The starting design is a helical minibinder of 76 residues. It lays its second and third helices against a stress-response A/B barrel domain-containing protein from Microbacterium, covering a mostly helical patch of that target.

Target sequence: MAIRHIVLFQLAASDPETRAAHAAEAKERLEALVGVVPGLLELTVSRNAAYEGENHDIVLDALFPDLAALEAYQVHPAHVEAARFVGSVRSGRAAIDLEV

Starting binder sequence: QKREKLSKEELEEIIEKEFEKLKKKGLKPEELAKAFWEFLVNVYREYKDFMIYDDLMEVIERAIDLEREYDEENFQ

This is the structural model for those sequences.
């Protein structure tokens, strides 16, 4: 079964300009993984459009052919480098994985 | 049966022990990296339900750093 991997991040910076720059860098690093990580079919990162302070700041939406591909992605060195950056700028993470 | 939670340090020791075993097999650098990555996939799969995500990912990050440092010291 294909897996849709959805992750919401809260960003740590209180300054809106810094937070926007961190969101843009997270988007760039994460979306670059498509074509690099085997089995990663799609990945988009999008900004929250409303209710700042209440809503999470960005969403990652990725598609995998199965759970095994998602698991391999989690530990792939390229993903780990992107995750290192995101971890350095986020204050919260919530995830859901959906069969599609 | 109640399972004991594994600390980050305990998991790191397990990973380091496996890396030491792999280093002794005389593998080419790319073969060593591939074998270790496959082991880390199994670590993620086994422990994702028994460790919070951030802790597990921190351990994985350190493991990748460990392999990278070894490669730089021995094959550069």
């Amino acid at each position: 079964m294909a897996i849709r991997h959805i992750v919401l991040f809260q960003l740590a910076a209180s300054d809106p300009e810094t937070r926007a720059a961190h969101a843009a860098e997270a988007k760039e690093r994460l979306e670059a993984l498509v074509g690099v990580v085997p089995g990663l079919l799609e990945l988009t990162v999008s900004r929250n459009a409303a209710y700042e302070g209440e809503n999470h700041d960005i969403v990652l939406d990725a598609l995998f052919p199965d759970l095994a591909a998602l698991e391999a992605y989690q530990v792939h060195p390229a993903h780990v480098e992107a995750a290192r950056f995101v971890g350095s700028v986020r204050s919260g993470r919530a995830a859901i994985d959906l069969e599609v | 049966q109640k399972r004991e939670k594994l600390s980050k340090e305990e998991l790191e020791e397990i990973i380091e022990k496996e890396f030491e075993k792999l280093k002794k097999k005389g593998l080419k650098p790319e073969e060593l990296a591939k074998a270790f990555w496959e082991f880390l996939v199994n670590v993620y799969r086994e422990y994702k339900d028994f460790m919070i995500y951030d802790d597990l990912m921190e351990v994985i990050e350190r493991a990748i750093d460990l392999e990278r440092e070894y490669d730089e010291e021995n094959f550069q």

From the binder's second helix, Trp37, Val41 and Tyr44 gather around target Val75, while binder Arg45 pairs with target Glu71. On the third helix, Tyr53 and Asp54 reach toward target Gln74, Arg90 and Arg93, and binder Ile60 and Ile64 cover target Val75, Pro77 and Val80. The same helix presents Glu61, Asp65 and Arg68 to the target's charged Glu81 and Arg84. All structures and all shifts in binding described here are computed, and none has been checked by experiment.

The first mutant is Gln1Asn/Trp37Tyr. Binder Gln1 lies in a loop with no lasting target contact, whereas Trp37 rests against target Ala72, Val75 and His76. The pair is predicted to be harmless but brings no gain, so the starting design remains the current lead. Tyr37 hydrogen bonds to the backbone of target Ala72 and touches Val75, His76 and Pro77. The new bond may make up for the smaller ring.

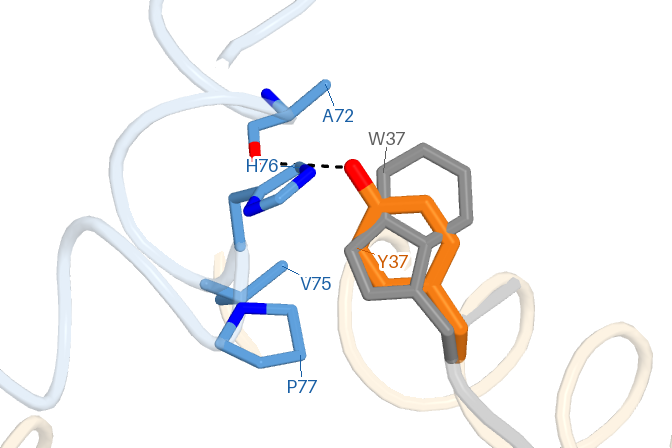
Trp37Tyr beside target Ala72, Val75, His76 and Pro77, with the old side chain in gray, the new one in orange and target residues in blue. In every panel, a dashed line is a polar contact in that particular model; the discussion ignores those that don't recur across predictions.

Glu73Lys reverses a charge late in the binder's third helix, where the glutamate has no regular partner on the target. Affinity is expected to stay about the same, and the swap is not kept. The lysine finds no partner either, which probably explains the indifference.

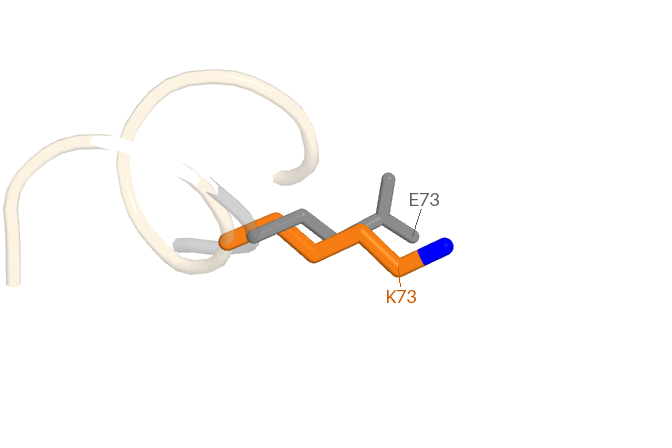
Glu73Lys, with no target residue near enough to draw.

Ile64Met replaces a branched side chain that sits on target Pro77 and Val80. This swap is expected to reduce affinity. Methionine keeps both contacts and also reaches target Val75, but binder Trp37 loses touch with target His76. A flexible chain may cost more to hold in place than isoleucine does, so a longer reach need not mean a better fit.

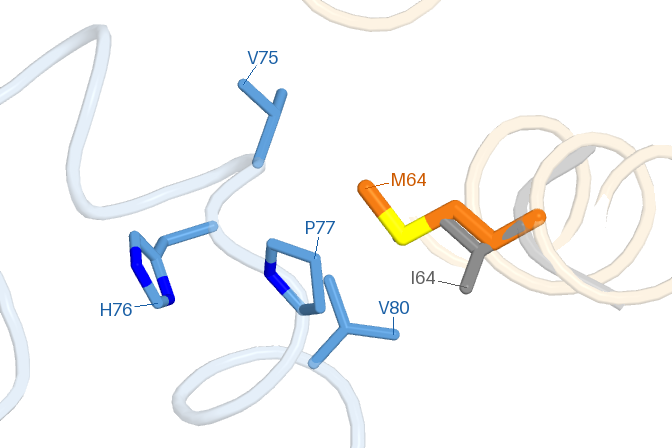
Ile64Met with target Val75, His76, Pro77 and Val80.

In Tyr53Trp/Asp54Glu, two neighbors on the third helix grow. Binder Tyr53 hydrogen bonds to target Gln74 and lies against both Gln74 and Arg93, while binder Asp54 forms a salt bridge with target Arg90. The combination is predicted to be harmful. The new residues make all the same interactions, and binder Trp37 adds a contact with target Pro77, so the contacts do not explain the loss.

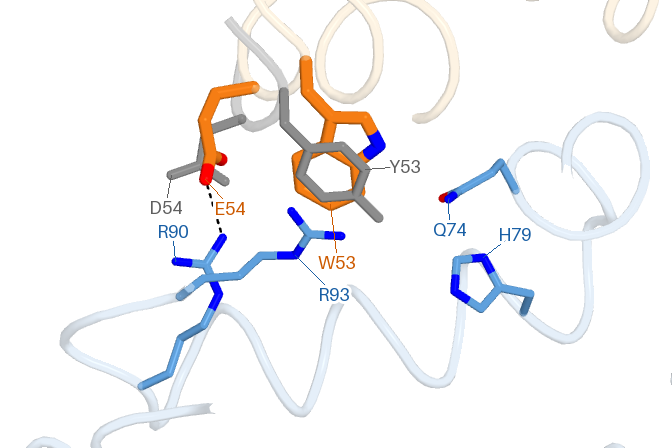
Tyr53Trp/Asp54Glu near target Gln74, His79, Arg90 and Arg93.

Tyr44Phe/Tyr53Glu changes that same tyrosine together with binder Tyr44, which spans target Glu71, Gln74 and Val75. It is expected to reduce affinity sharply. Phe44 lets go of target Gln74, Glu53 makes no lasting contact, and binder Asp54 loses its bridge to target Arg90. New hydrogen bonds from binder Trp37 and Arg45 to the target backbone apparently cannot compensate, though the blame cannot be divided between the swaps.

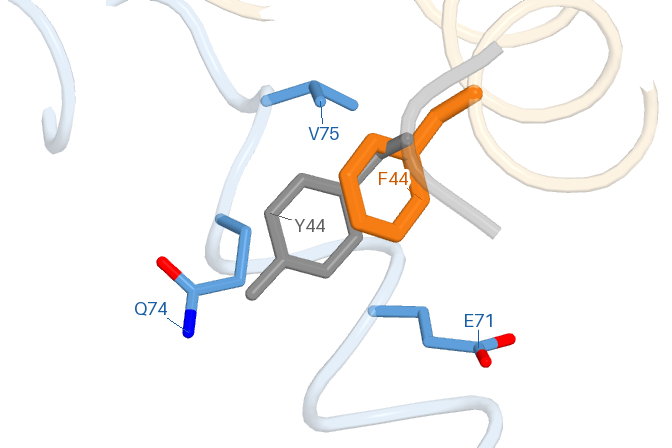
Tyr44Phe with target Glu71, Gln74 and Val75.

Tyr53Asp, on its own, puts a short acid in place of the ring that meets target Gln74 and Arg93. The prediction is that this is harmful. Asp53 has no stable partner, and the binder settles differently: its Trp37 gains contacts, while its Tyr44 leaves target Gln74, its Arg45 fits less closely against target Glu71, and its Asp54 parts from target Arg90. The ring seems to help seat the residues around it.

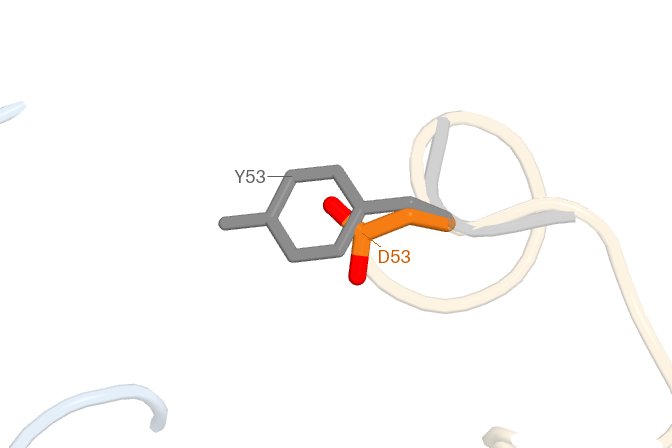
Tyr53Asp, with the old binder overlaid on the new pose and no target residue close enough to draw.

Arg68Glu flips a binder charge that pairs with target Glu81 but also sits near the positive target Arg84. The flip is predicted to be harmless, without improving on the current lead. Glu68 only grazes target Pro77; elsewhere, binder Leu40 meets target Val75 and binder Tyr53 eases away from target Gln74. Removing an attraction and a repulsion together may leave the balance unchanged.

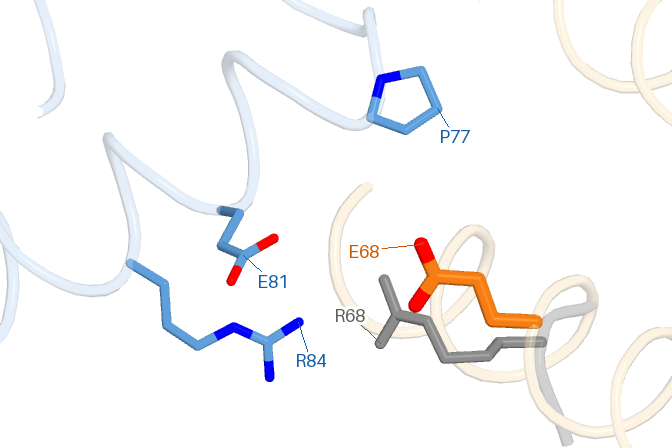
Arg68Glu beside target Pro77, Glu81 and Arg84.

Asp54Lys/Asp65Tyr replaces two binder acids, the first bridging to target Arg90 and the second bridging to target Arg84 near the like-charged Glu81. A large reduction in affinity is expected. Lys54 makes no lasting contact, while Tyr65 leans on target Arg84 and hydrogen bonds to it. Giving up two salt bridges is a plausible cause, although neither swap is isolated here.

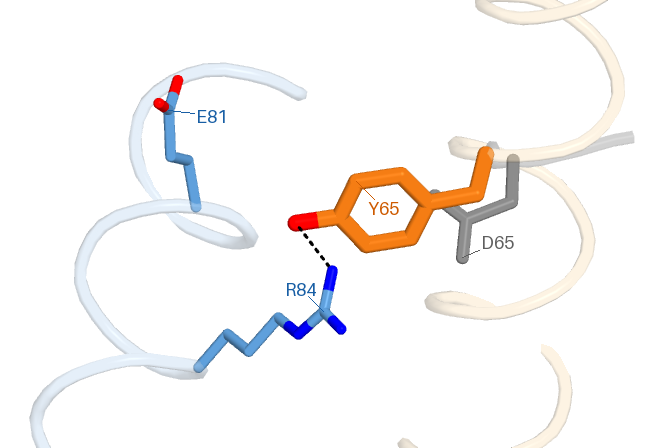
Asp65Tyr with target Glu81 and Arg84.

Tyr53Phe removes only the hydroxyl from the binder ring that touches target Gln74 and Arg93. It is predicted to be harmful. Phe53 stays against target Arg93 but loses both the hydrogen bond and the packing with Gln74. Since no other contact changes, the hydroxyl probably contributes by tying the ring to that glutamine.

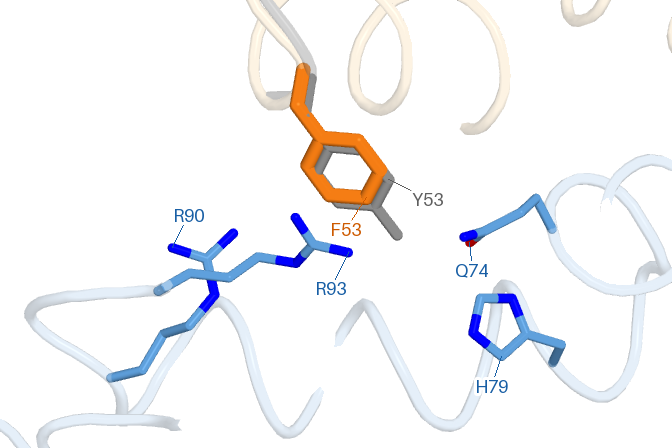
Tyr53Phe among target Gln74, His79, Arg90 and Arg93.

Arg45Met takes the charge from a second-helix residue that lies along target Glu71 and forms a salt bridge with it. This mutant is expected to reduce affinity. Methionine preserves the packing but cannot make the ion pair, which suggests that the charge matters. Binder Val41 also leaves target Ala72, and binder Glu61 loses its bridge to target Arg84.

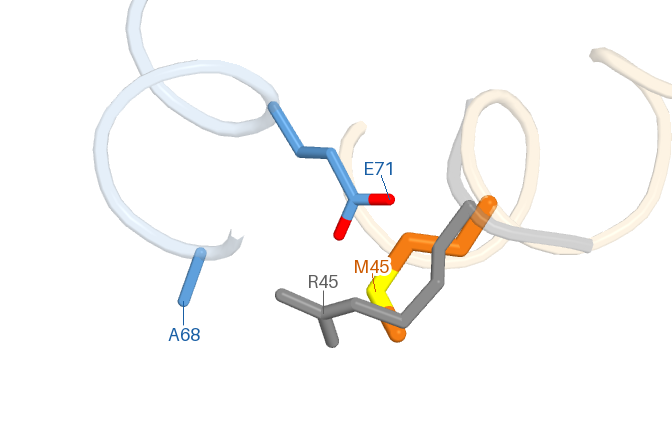
Arg45Met next to target Ala68 and Glu71.

Trp37Tyr/Glu61Met changes the ring over target Ala72, Val75 and His76, along with a third-helix glutamate that touches target Val80 and pairs with Arg84. The pair is predicted to be helpful and becomes the current lead, so the following mutants are built on both swaps. Tyr37 again bonds to the backbone of target Ala72, and Met61 lies across target Val80, Ala83 and Arg84. A nonpolar chain may suit this valine and alanine surface well enough to outweigh a lost salt bridge. Because Trp37Tyr brings no gain alongside Gln1Asn, methionine is the likelier contributor, though the two may cooperate.

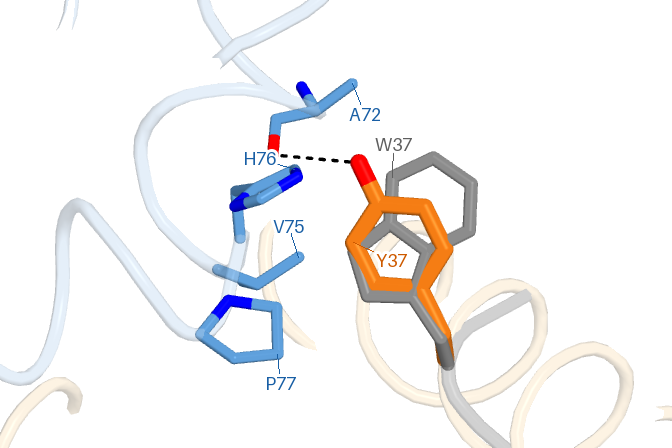
Trp37Tyr against target Ala72, Val75, His76 and Pro77.

Tyr53Asp is now made in the current lead, where the tyrosine still engages target Gln74 and Arg93. Here too it is expected to reduce affinity. This time Asp53 forms a salt bridge with target Arg93, but it has no hold on Gln74. An ion pair that must compete with water is apparently a poor exchange for the ring's packing and hydrogen bond.

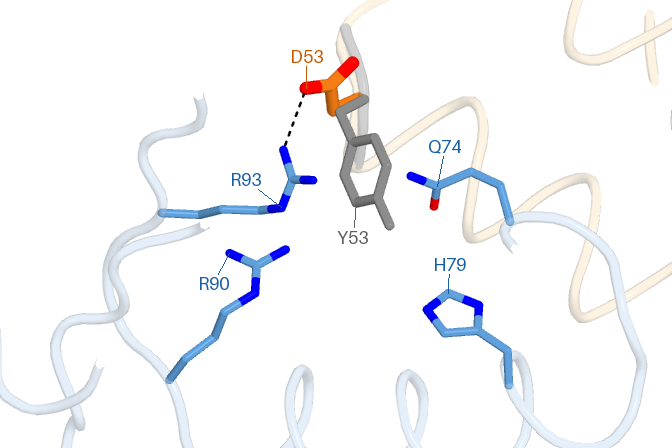
Tyr53Asp with target Gln74, His79, Arg90 and Arg93.

Leu40Phe enlarges a second-helix residue that touches target Val75 in the current lead. The swap is predicted to be harmful. Phenylalanine touches the same valine and nothing else changes, so the contacts offer no explanation. One possibility is that a rigid ring fits poorly among the binder side chains already crowded there.

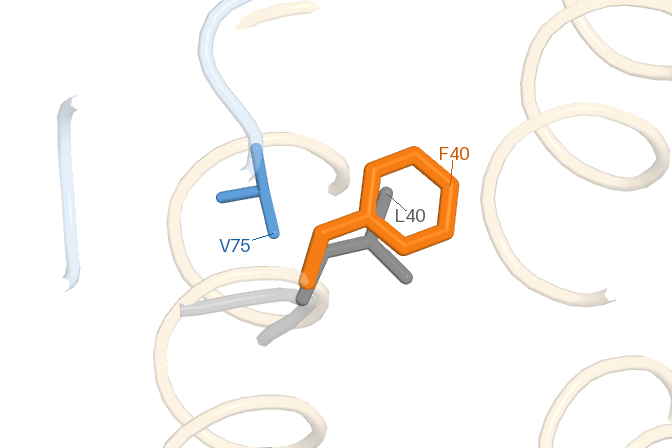
Leu40Phe beside target Val75.

Met57Ser/Asp65Tyr shortens a third-helix methionine that brushes target Gln74, His79 and Val80, and replaces the aspartate paired with target Arg84. Together they are predicted to be very harmful. Ser57 makes no lasting contact, Tyr65 merely rests on target Arg84, and binder Met61 slips off target Ala83. Both mutants containing Asp65Tyr fare badly, which casts suspicion on the lost salt bridge, but each carries a second swap that could be responsible.

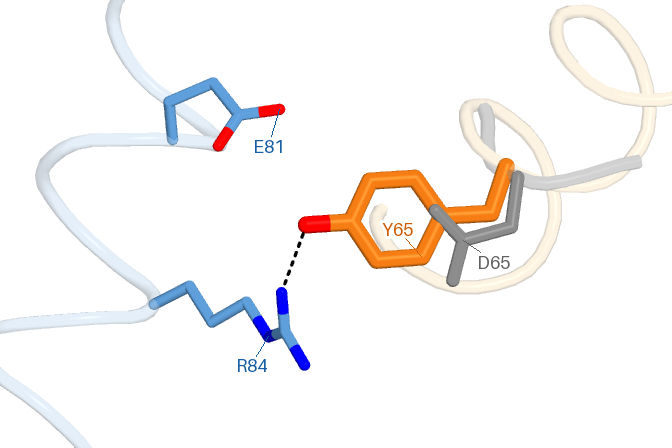
Asp65Tyr near target Glu81 and Arg84.

Leu40Phe/Asp65Glu revisits the leucine on target Val75 and lengthens the acid facing target Arg84 by one carbon. This is expected to reduce affinity greatly. Phe40 still meets the valine and Glu65 still bridges to the arginine, leaving the cause unclear. The predicted loss exceeds that of Leu40Phe alone, so the longer acid probably adds a cost of its own, perhaps through less favorable geometry.

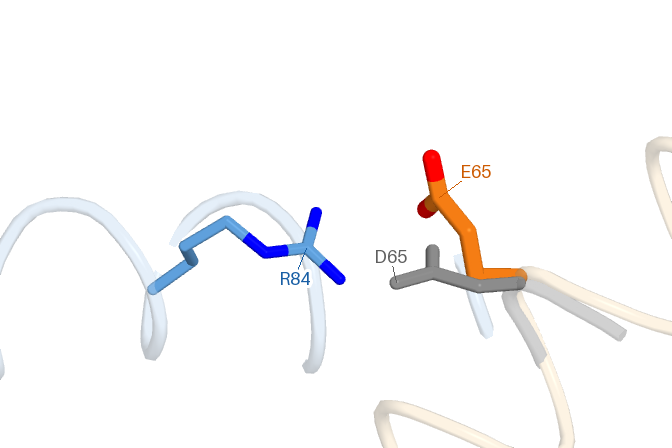
Asp65Glu facing target Arg84.

Tyr44Trp places a larger ring where the binder's tyrosine covers target Glu71, Gln74 and Val75. It is expected to enhance affinity, and it joins Tyr37 and Met61 in the current lead. Trp44 touches the same target residues, and its broad indole may cover them more completely. Binder Tyr53 loses its hydrogen bond to target Gln74, so that bond appears dispensable in this setting.

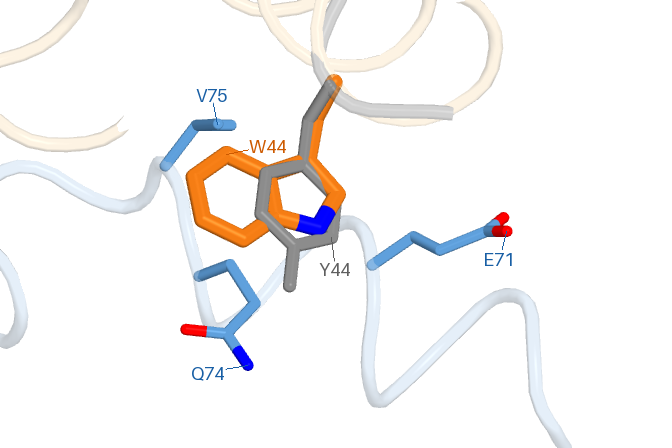
Tyr44Trp over target Glu71, Gln74 and Val75.

Leu40Val/Arg45Lys shortens both the leucine on target Val75 and the arginine paired with target Glu71. The mutant is predicted to be harmful. Both new residues touch the old partners, but Lys45 makes no salt bridge, and nearby binder Lys48 loses its own bridge to target Glu71. Binder Val41 and Met61 also come away from target Ala72 and Ala83, respectively. Arginine's reach and shape may matter as well as its charge, though the valine could share the blame.

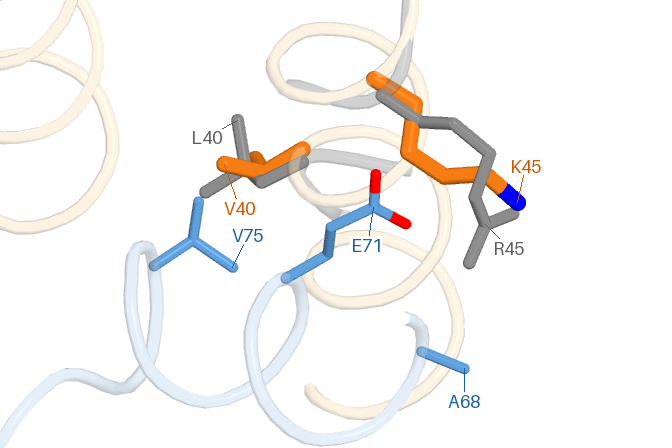
Leu40Val/Arg45Lys with target Ala68, Glu71 and Val75.

Trp44Ser puts a small polar side chain in place of the indole lying on target Glu71, Gln74 and Val75. Affinity is expected to fall steeply. Serine scarcely reaches those residues, and the loosening spreads: binder Tyr37 loses packing against target Ala72 and His76, and binder Ile64 leaves target Pro77. A large ring here probably both covers the target and steadies the wider interface.

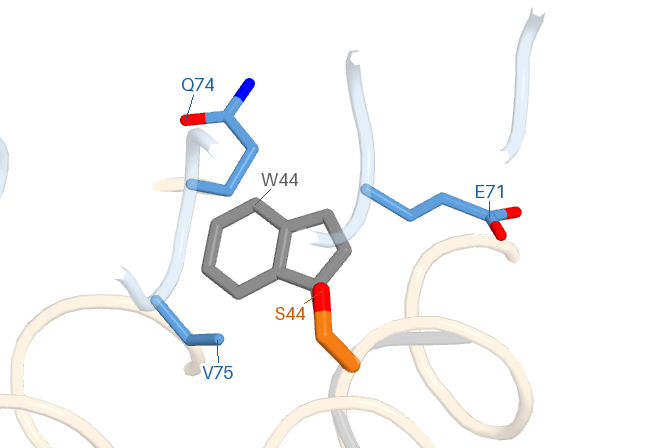
Trp44Ser beside target Glu71, Gln74 and Val75.

The best design overall is Trp37Tyr/Tyr44Trp/Glu61Met. Its interface is modelled with confidence, and together its swaps are expected to enhance affinity greatly over the start.

Final binder sequence: QKREKLSKEELEEIIEKEFEKLKKKGLKPEELAKAFYEFLVNVWREYKDFMIYDDLMEVIMRAIDLEREYDEENFQ

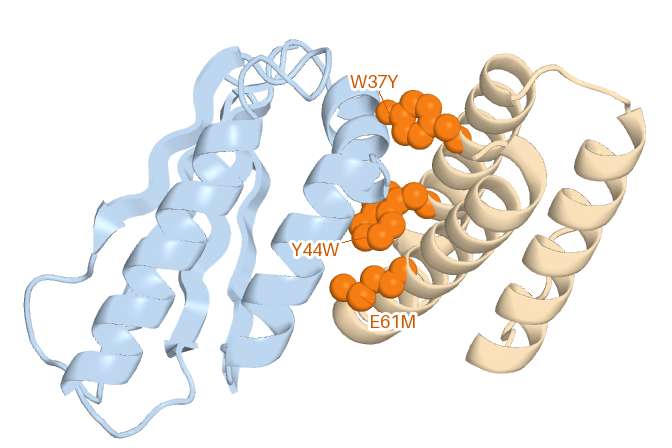
The whole final complex, with the target in pale blue, the binder in pale orange and the side chains of Trp37Tyr/Tyr44Trp/Glu61Met as orange spheres.

Against this target, the predictions favor a well-fitted nonpolar cover over its Val75, Pro77, Val80 and Ala83. Binder position 44 wants a large aromatic, with tryptophan the best of those tried, while position 37 accepts tyrosine or tryptophan. Methionine is favored at 61, at least alongside Tyr37. Leucine is preferred at 40 and isoleucine at 64, and binder Val41 and Ile60, never varied, complete the cover. At binder position 53, beside target Gln74 and Arg93, tyrosine outperforms every alternative tried.

Around this center, the predictions favor keeping binder Arg45 and Lys48 opposite target Glu71, binder Asp54 opposite target Arg90, and binder Asp65 opposite target Arg84, although Lys48 is never swapped and the evidence for both aspartates comes from double mutants. Charge reversals at binder positions 68 and 73 seem to matter little. The changes to avoid in the binder are a small residue at 44, an acid at 53, phenylalanine at 40, and swaps that remove or resize the charged side chains at 45, 54 and 65, even when they look conservative.